# Mutations in a nanobody directed at a nuclear transport factor 2 family protein

The starting design is a nanobody modelled with all three complementarity-determining regions (CDRs) against a nuclear transport factor 2 family protein from Sphingomonadaceae. All structures and effects on binding are computed, and none has been tested experimentally.

Target sequence: MPEEPFTPAEMERLRDLLVRDEIMQCLYRYARGLDRHDDDLIASAFWPDAEVNYLEDFSGPRDPFVDWGNELHESKYEIHQHHLTTQNIDVDGDVAHVESYVIYMLRSPEKLQYLGSGRYIDKCERRDGVWRIALREFVPEMRIAVEDGSSYERADPPGPSFWDRRDISYQRPMRRRNGEE

Starting nanobody: QWQLVESGGGLVQAGGSLRLSCTASGRKFYLLVIGWYRQTAGNEREWVAYIASNGTTRYADSVKGRFTISRDNAKNTVYLQMNSLKPEDTAVYYCAAGIPFMADYDNENDYDSWGQGTPVTVSS

Predicted structure:
């Protein structure tokens, strides 16, 4: 059976949902960019004049923040993942206030592992029809160290996980790895 | 990784001053926390001071008021100005560098790179 057209109230809710999705995808671009060392993708989540505050760890504008994130992960870790979890998005016109919980997993070359948590507190702004972060405050909350590493052994250097465009996540169309060449 | 080179150590009389330098090779020096440590023979390294990337400074109680840490990002260099030196300041001084994240900057385990050290002797 055909559905009736959305009501004006439902259309407003659908527009709000589309805005919320764009904001969520912006934050996901940040997390992916950081974990793949994709500078353009990280930067795409922030306005060029965005301010980022991790207190004494880092405080400054977008492009130095991209440098800090990459240098941190390259200098200290052989594996790192950032998982955005619960997100609370409060949209008011061209401004949104976003709380994103993050769980991050880190492994050093010495096989020390860390499980950490915190929150990204973001003010996002819509400019010329596009949503990006204008202000980021990081609230660190917990980090657990786990010695003696993973019970899963991977090849060294690890593949097929890469911090450049060799990573299979960039392949379009995706093909089975180790194909005939 | 950064390579760190200390300089400016030497022999000085009590009450005198020295200025130590730590120069880091590599790009993106402005992201680093830089710490100074000192060590006497047979003892663990002792934290002296650090300067964070945002310019925040902290000092060990034993040197507070006498030592000043500063940085010049254009020269990739951190300085430790040591005034009113005492014989107990005699040690090998090391600089250390790291990219900070949720770290105790007075904890030597949070630094990634270390210099070779510069000896300082304060005669009485």
């Amino acid at each position: 059976m055909p559905e009736e057209p959305f009501t004006p109230a439902e259309m407003e809710r659908l527009r709000d949902l589309l805005v919320r999705d764009e904001i969520m995808q912006c934050l996901y671009r940040y997390a992916r960019g950081l974990d793949r060392h994709d500078d353009d993708l990280i930067a795409s989540a922030f306005w060029p004049d965005a301010e980022v505050n991790y207190l004494e760890d880092f405080s400054g504008p977008r492009d130095p923040f991209v440098d800090w994130g990459n240098e941190l992960h390259e200098s200290k870790y052989e594996i790192h993942q950032h998982h955005l979890t619960t997100q609370n998005i409060d949209v008011d016109g061209d401004v949104a206030h976003v709380e994103s919980y993050v769980i991050y997993m880190l492994r050093s070359p010495e096989k020390l592992q860390y499980l950490g948590s915190g929150r990204y507190i973001d003010k996002c702004e819509r400019r010329d029809g596009v949503w990006r972060i204008a202000l980021r405050e990081f609230v660190p909350e917990m980090r657990i160290a786990v010695e003696d590493g993973s019970s899963y052994e991977r090849a060294d250097p690890p593949g097929p996980s890469f911090w450049d465009r060799r990573d299979i996540s960039y392949q379009r169309p995706m093909r089975r790895r180790n194909g005939e060449e | 990784q950064w390579q760190l080179v200390e300089s400016g150590g030497g022999l000085v009389q009590a009450g005198g001053s020295l200025r130590l330098s730590c120069t880091a090779s590599g790009r993106k020096f402005y992201l680093l926390v830089i710490g100074w440590y000192r060590q006497t023979a047979g003892n663990e390294r002792e934290w002296v001071a650090y300067i964070a990337s945002n310019g925040t400074t902290r000092y060990a109680d034993s040197v507070k008021g006498r030592f000043t840490i500063s940085r010049d990002n254009a020269k990739n260099t951190v300085y430790l100005q040591m005034n009113s030196l005492k014989p107990e300041d005699t040690a090998v001084y090391y600089c250390a560098a790291g990219i900070p994240f949720m770290a105790d900057y007075d904890n030597e385990n949070d630094y990634d790179s270390w210099g070779q050290g510069t000896p300082v002797t304060v005669s009485s």

Numbering is sequential along each chain and follows no antibody scheme. CDR1 lies against a target helix carrying Asp67, Trp68 and Glu71, while CDR2 meets target Glu56. CDR3 places its Phe101 among mostly aromatic side chains and pairs its Asp112 with target Lys76. Each variant is built from, and compared with, the best design so far, called the parent.

## Tyr30→Lys, Tyr50→Trp, Phe101→Met and Tyr105→Leu

In the parent, Phe101 packs against target Tyr54, Trp68, Leu72, Tyr104 and Phe138. Binder Tyr30 hydrogen-bonds to target Asp67, Tyr105 to target Glu56 and Asp57, and Tyr50 grazes that glutamate.

The predicted effect on binding is a large reduction. No reliable pose emerges, so the loss of aromatic packing and hydrogen bonds is only a plausible cause.

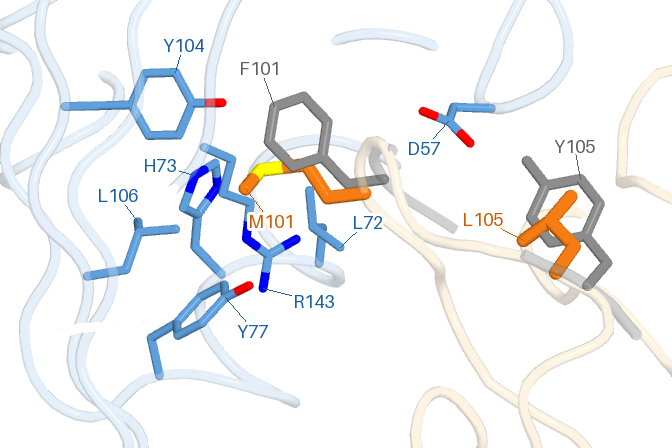
Phe101→Met and Tyr105→Leu near target Asp57 and Tyr104, with old side chains gray, new ones orange and target residues blue. Each close-up shows one of several predicted models, with close polar atoms joined by dashes; some don't hold up in repeat predictions, and the text doesn't count them.

## Leu31→Asn, Ile99→Trp and Phe101→Met

Binder Leu31 rests on target Phe58, Asp67, Trp68 and Glu71, and Ile99 on target Glu71 and Leu72. Consider replacing both along with the ring of Phe101.

Modelled binding suffers greatly, and the nanobody cannot be placed with confidence. Three hydrophobic contacts change in polarity or shape at once, which probably spoils their fit.

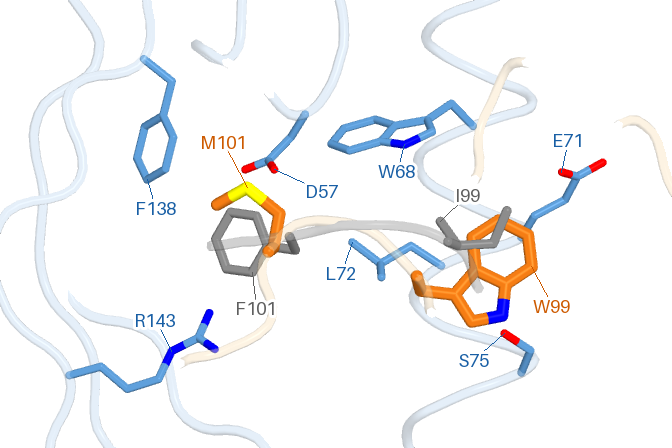
Phe101→Met and Ile99→Trp beside target Trp68, Glu71 and Leu72.

## Lys28→Glu, Tyr30→Ile and Phe101→Lys

Binder Lys28 forms salt bridges with target Asp67 and Glu71, Tyr30 touches target Pro64 and Asp67, and Phe101 occupies the aromatic pocket.

In the calculations, these mutations appear to compromise binding severely, leaving no dependable pose. Glutamate would likely be repelled by the acidic helix, and lysine would be costly to bury in the pocket.

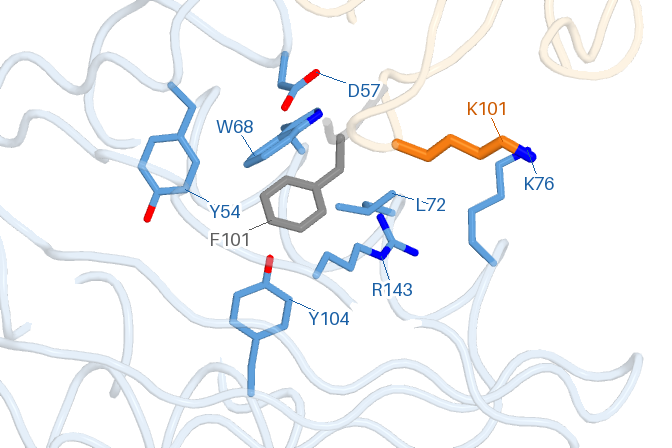
Phe101→Lys among target Tyr54, Trp68, Leu72 and Tyr104.

## Lys28→Arg and Phe101→Tyr

This variant keeps the positive charge facing target Asp67 and Glu71 and adds a hydroxyl to the ring in the pocket.

Compared with the parent, it produces looser predicted binding. Arg28 retains both salt bridges, but Tyr101 loses contact with target Tyr54, and binder Tyr105 loses its bond to the target Glu56 backbone. The hydroxyl is the likelier cause, perhaps because it shifts the ring.

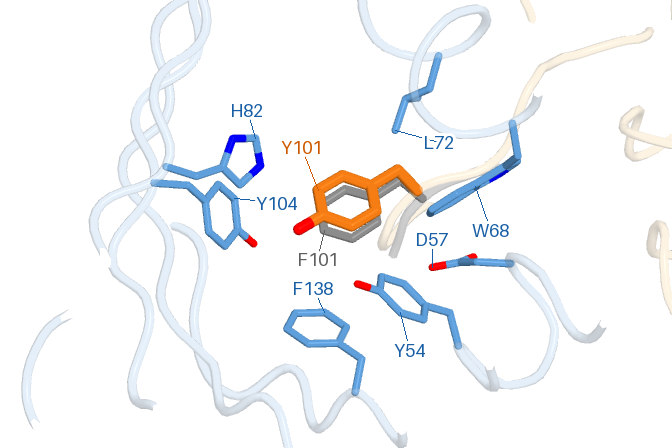
Phe101→Tyr with target Tyr54, Trp68 and Phe138.

## Leu31→Arg, Ser53→Asn and Tyr105→Lys

Binder Leu31 lies against target Phe58 and Trp68. Ser53 only brushes target Glu56 and Asp57, the two residues to which binder Tyr105 hydrogen-bonds.

The computed effect is a steep reduction in binding, even with Phe101 intact. There is no trustworthy pose to interpret, although arginine may suit the aromatic surroundings of position 31 poorly.

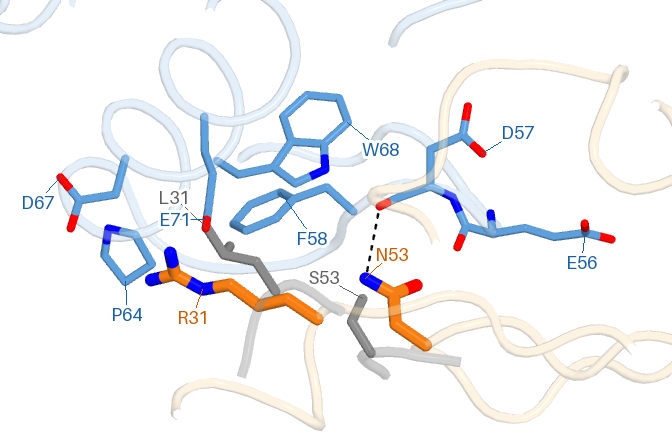
Leu31→Arg and Ser53→Asn near target Glu56, Phe58 and Trp68.

## Leu31→Ala and Phe101→Tyr

Take next a pair that trims the leucine on the target helix and makes the pocket ring more polar.

It hurts predicted binding. Ala31 scarcely reaches target Trp68, while Tyr101 exchanges target Tyr54 and Phe138 for Leu106 and a backbone bond to Arg143. Binder Tyr30, Pro100 and Tyr105 each lose a hydrogen bond, suggesting a shift that new CDR2 contacts with target Glu56 do not repay.

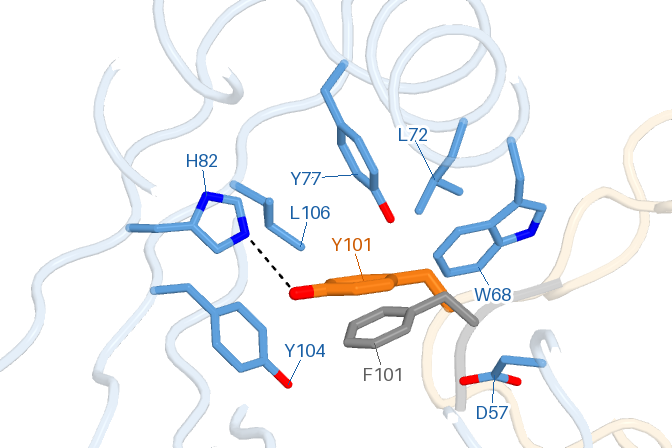
Phe101→Tyr beside target Trp68, Tyr104 and Leu106.

## Ala52→Trp, Pro100→Ala, Asp110→Ser and Asp112→Glu

Binder Ala52 lightly touches target Glu56, Pro100 contacts target Asp57 and Trp68, and both aspartates engage target Lys76.

In the model, the combination appears about neutral, and it is not carried forward. Ala100 preserves the proline's contacts and Glu112 the salt bridge. Trp52 packs against target Glu56, but Ser110 loses the backbone bond to target Lys76 and some packing elsewhere disappears, so gains and losses may cancel.

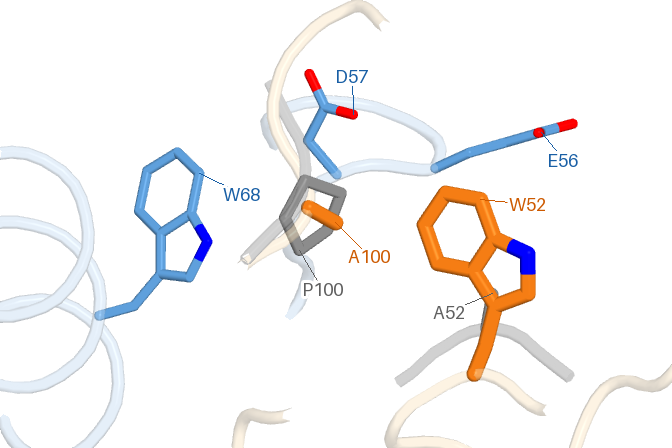
Pro100→Ala and Ala52→Trp with target Glu56, Asp57 and Trp68.

## Tyr30→Val, Phe101→Met and Asp110→Leu

In the parent, Tyr30 bonds to target Asp67, Phe101 sits in the pocket, and the Asp110 backbone bonds to target Lys76.

Replacing all three produces far looser modelled binding, with no well-defined pose. Losing two rings and an acid near the lysine could each contribute.

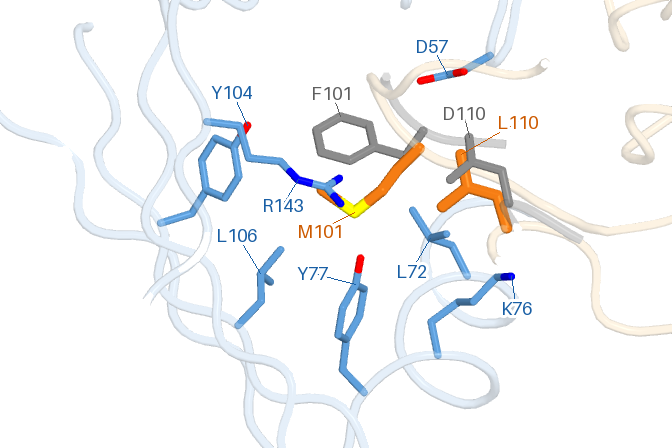
Phe101→Met and Asp110→Leu near target Leu72, Lys76 and Tyr104.

## Leu31→Tyr, Ser53→Asn, Ile99→Lys and Asp112→Gln

Binder Leu31 and Ile99 cover the target helix around Glu71, Ser53 skims target Glu56 and Asp57, and Asp112 pairs with target Lys76.

The expected effect on binding is a large reduction, and the placement is uncertain. Added bulk and charge against the helix, together with a lost ion pair, may be responsible.

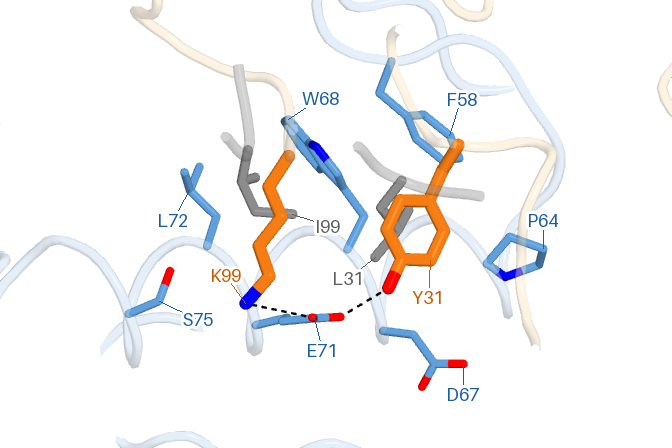
Leu31→Tyr and Ile99→Lys beside target Trp68, Glu71 and Leu72.

## Leu31→Val, Pro100→Ile, Met102→Gln and Ala103→Gly

Consider shortening Leu31 on the target helix while changing three CDR3 residues near target Asp57. Of these, Pro100 also bonds through its backbone to target Trp68, and Met102 leans on target Pro140.

The set helps predicted binding and becomes the parent. Gln102 hydrogen-bonds to target Tyr104, and the backbones of binder residues 101 and 102 gain bonds to target Arg143. Val31 still meets target Trp68 and Glu71, whereas Ile100 and Gly103 make only glancing contact. The glutamine's polar network is an attractive explanation, though no variant isolates it.

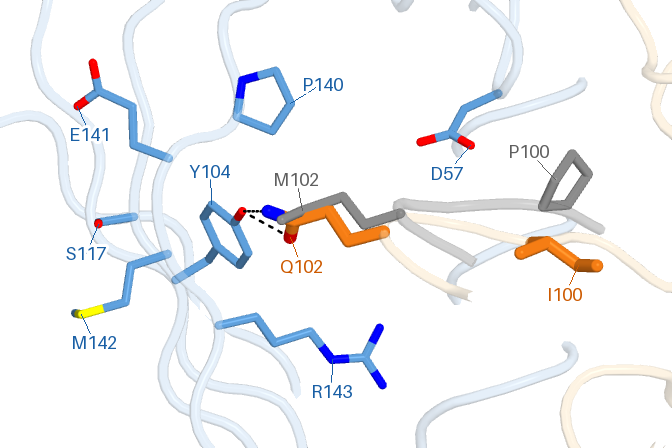
Met102→Gln and Pro100→Ile with target Asp57, Tyr104, Pro140 and Arg143.

## Arg27→Lys, Ile99→Trp, Gln102→Ile and Asp112→Ser

In the new parent, Arg27 and Asp112 form salt bridges with target Glu71 and Lys76, respectively. Ile99 lies on the target helix, and Gln102 bonds to target Tyr104.

By calculation, the four mutations appear to compromise binding badly, and no credible pose remains. Isoleucine cannot supply the glutamine's side-chain hydrogen bond, and tryptophan may be too large at position 99.

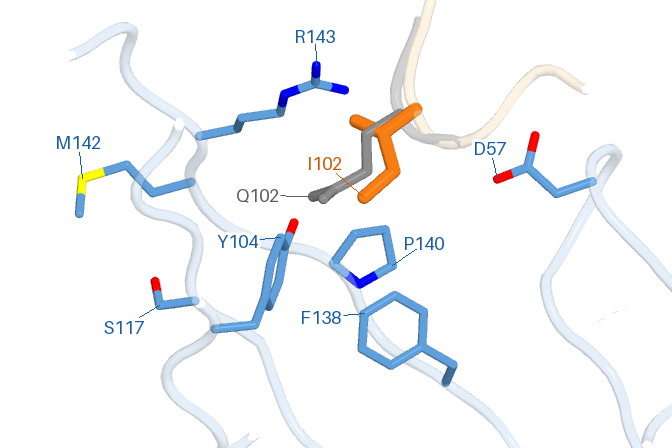
Gln102→Ile near target Tyr104, Pro140 and Arg143.

## Asn54→Ser, Asn109→Asp and Asp110→Glu

Binder Asn54 bonds to the target Leu55 backbone, Asn109 has no persistent partner, and the Asp110 backbone bonds to target Lys76.

The mutations produce tighter predicted binding than the parent and are carried forward. Ser54 now bonds to the target Glu56 backbone, Glu110 keeps the backbone bond, and binder Lys28 regains a salt bridge with target Glu71. Other interactions vanish, including the salt bridge from binder Arg58 to target Glu56, so the contacts do not clearly explain the gain.

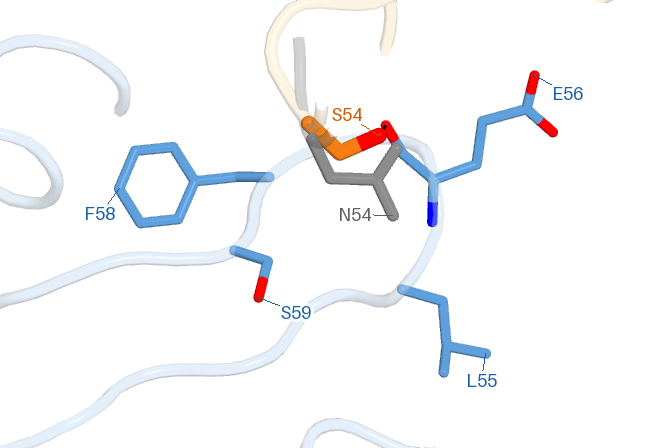
Asn54→Ser beside target Leu55, Glu56 and Phe58.

## Val33→Ala and Ile99→Val

Binder Val33 makes no lasting contact with the target, while Ile99 rests on target Glu71 and Leu72.

The computed effect on binding is an improvement, and this variant becomes the parent. Val99 adds packing with target Trp68 and a backbone bond to target Lys76, although binder Lys28 releases target Glu71. A smaller side chain may let CDR3 settle closer, but Ala33, still without a target partner, could act indirectly.

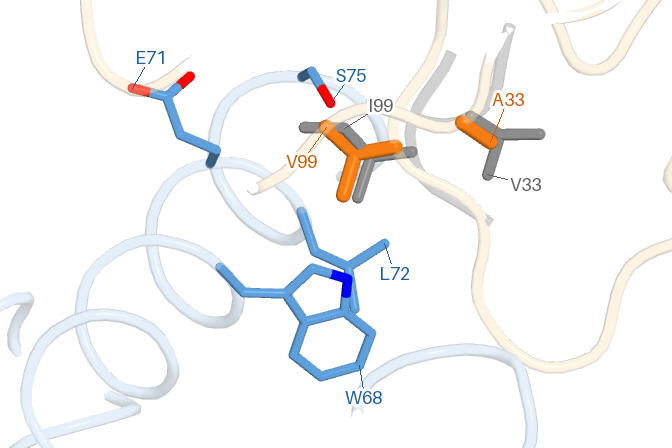
Ile99→Val and Val33→Ala with target Trp68, Glu71 and Leu72.

## Val99→Leu and Tyr105→Lys

Now take Val99, which touches target Trp68, Glu71 and Leu72, and Tyr105, which hydrogen-bonds to target Asp57.

Replacing them hurts modelled binding, so the parent stands. Lys105 forms a salt bridge with target Asp57, and polar contacts appear elsewhere, but Leu99 loses target Trp68. Close packing may matter more here than added ion pairs.

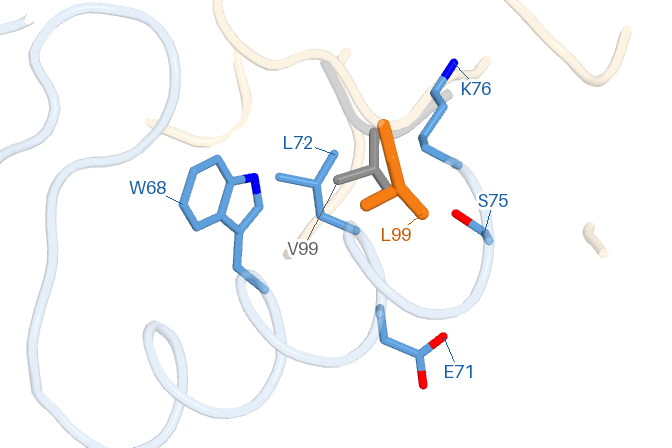
Val99→Leu against target Trp68, Glu71, Leu72 and Lys76.

## Ser54→Trp and Phe101→Met

Binder Ser54 contacts target Glu56 and Phe58, while Phe101 sits among target Trp68, Leu72, Tyr104 and Phe138.

In the predictions, this pair appears to weaken binding greatly. Trp54 spreads across target Phe58, Ser59, Gly60 and Pro64 but gives up the bond to the Glu56 backbone. Met101 stays in the pocket without reaching target Tyr104, and binder Gln102 loses its bond to target Arg143. Either a CDR2 displaced by tryptophan or the missing phenyl ring could account for the decline.

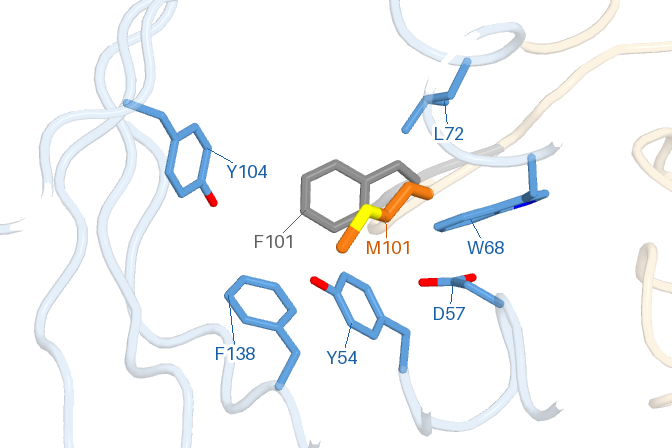
Phe101→Met among target Tyr54, Trp68, Tyr104 and Phe138.

## The final design and the target's preferences

The best design is the variant that introduces Val33→Ala and Ile99→Val. It inherits Leu31→Val, Asn54→Ser, Pro100→Ile, Met102→Gln, Ala103→Gly, Asn109→Asp and Asp110→Glu. Its predicted binding is far better than that of the starting design, and its interface is modelled with confidence.

Final nanobody: QWQLVESGGGLVQAGGSLRLSCTASGRKFYVLAIGWYRQTAGNEREWVAYIASSGTTRYADSVKGRFTISRDNAKNTVYLQMNSLKPEDTAVYYCAAGVIFQGDYDNEDEYDSWGQGTPVTVSS

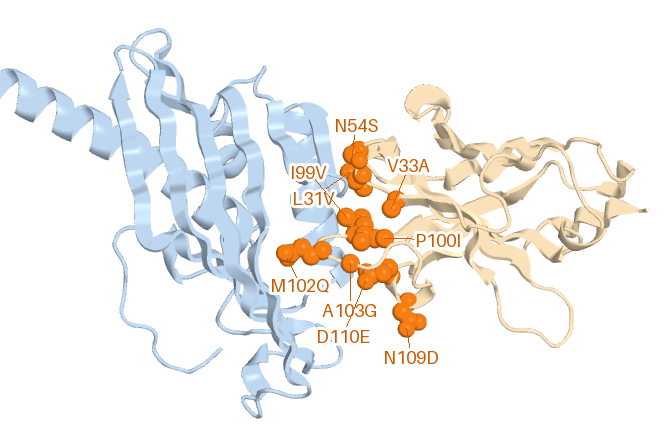
The final complex, with the target pale blue, the binder pale orange and side chains that differ from the start as orange spheres.

The predictions favor phenylalanine at binder position 101, against target Trp68, Leu72, Tyr104 and Phe138. Every variant with methionine, lysine or tyrosine there fares worse, although each carries other mutations. Compact hydrophobic residues at 31 and 99, both valine in the best design, suit the target helix, and glutamine at 102 offers a hydrogen bond to target Tyr104.

Around this core, the favored contacts are largely polar. Binder Lys28 and Tyr30 engage target Asp67; binder Tyr50, Ser54 and Tyr105 bond to target Glu56 or Asp57; and binder Glu110 pairs with target Lys76. With the same caution about combined mutations, the predictions argue against bulky or charged residues at 31 and 99, an acid at 28, tryptophan at 54, and removal of the tyrosines at 30 and 105.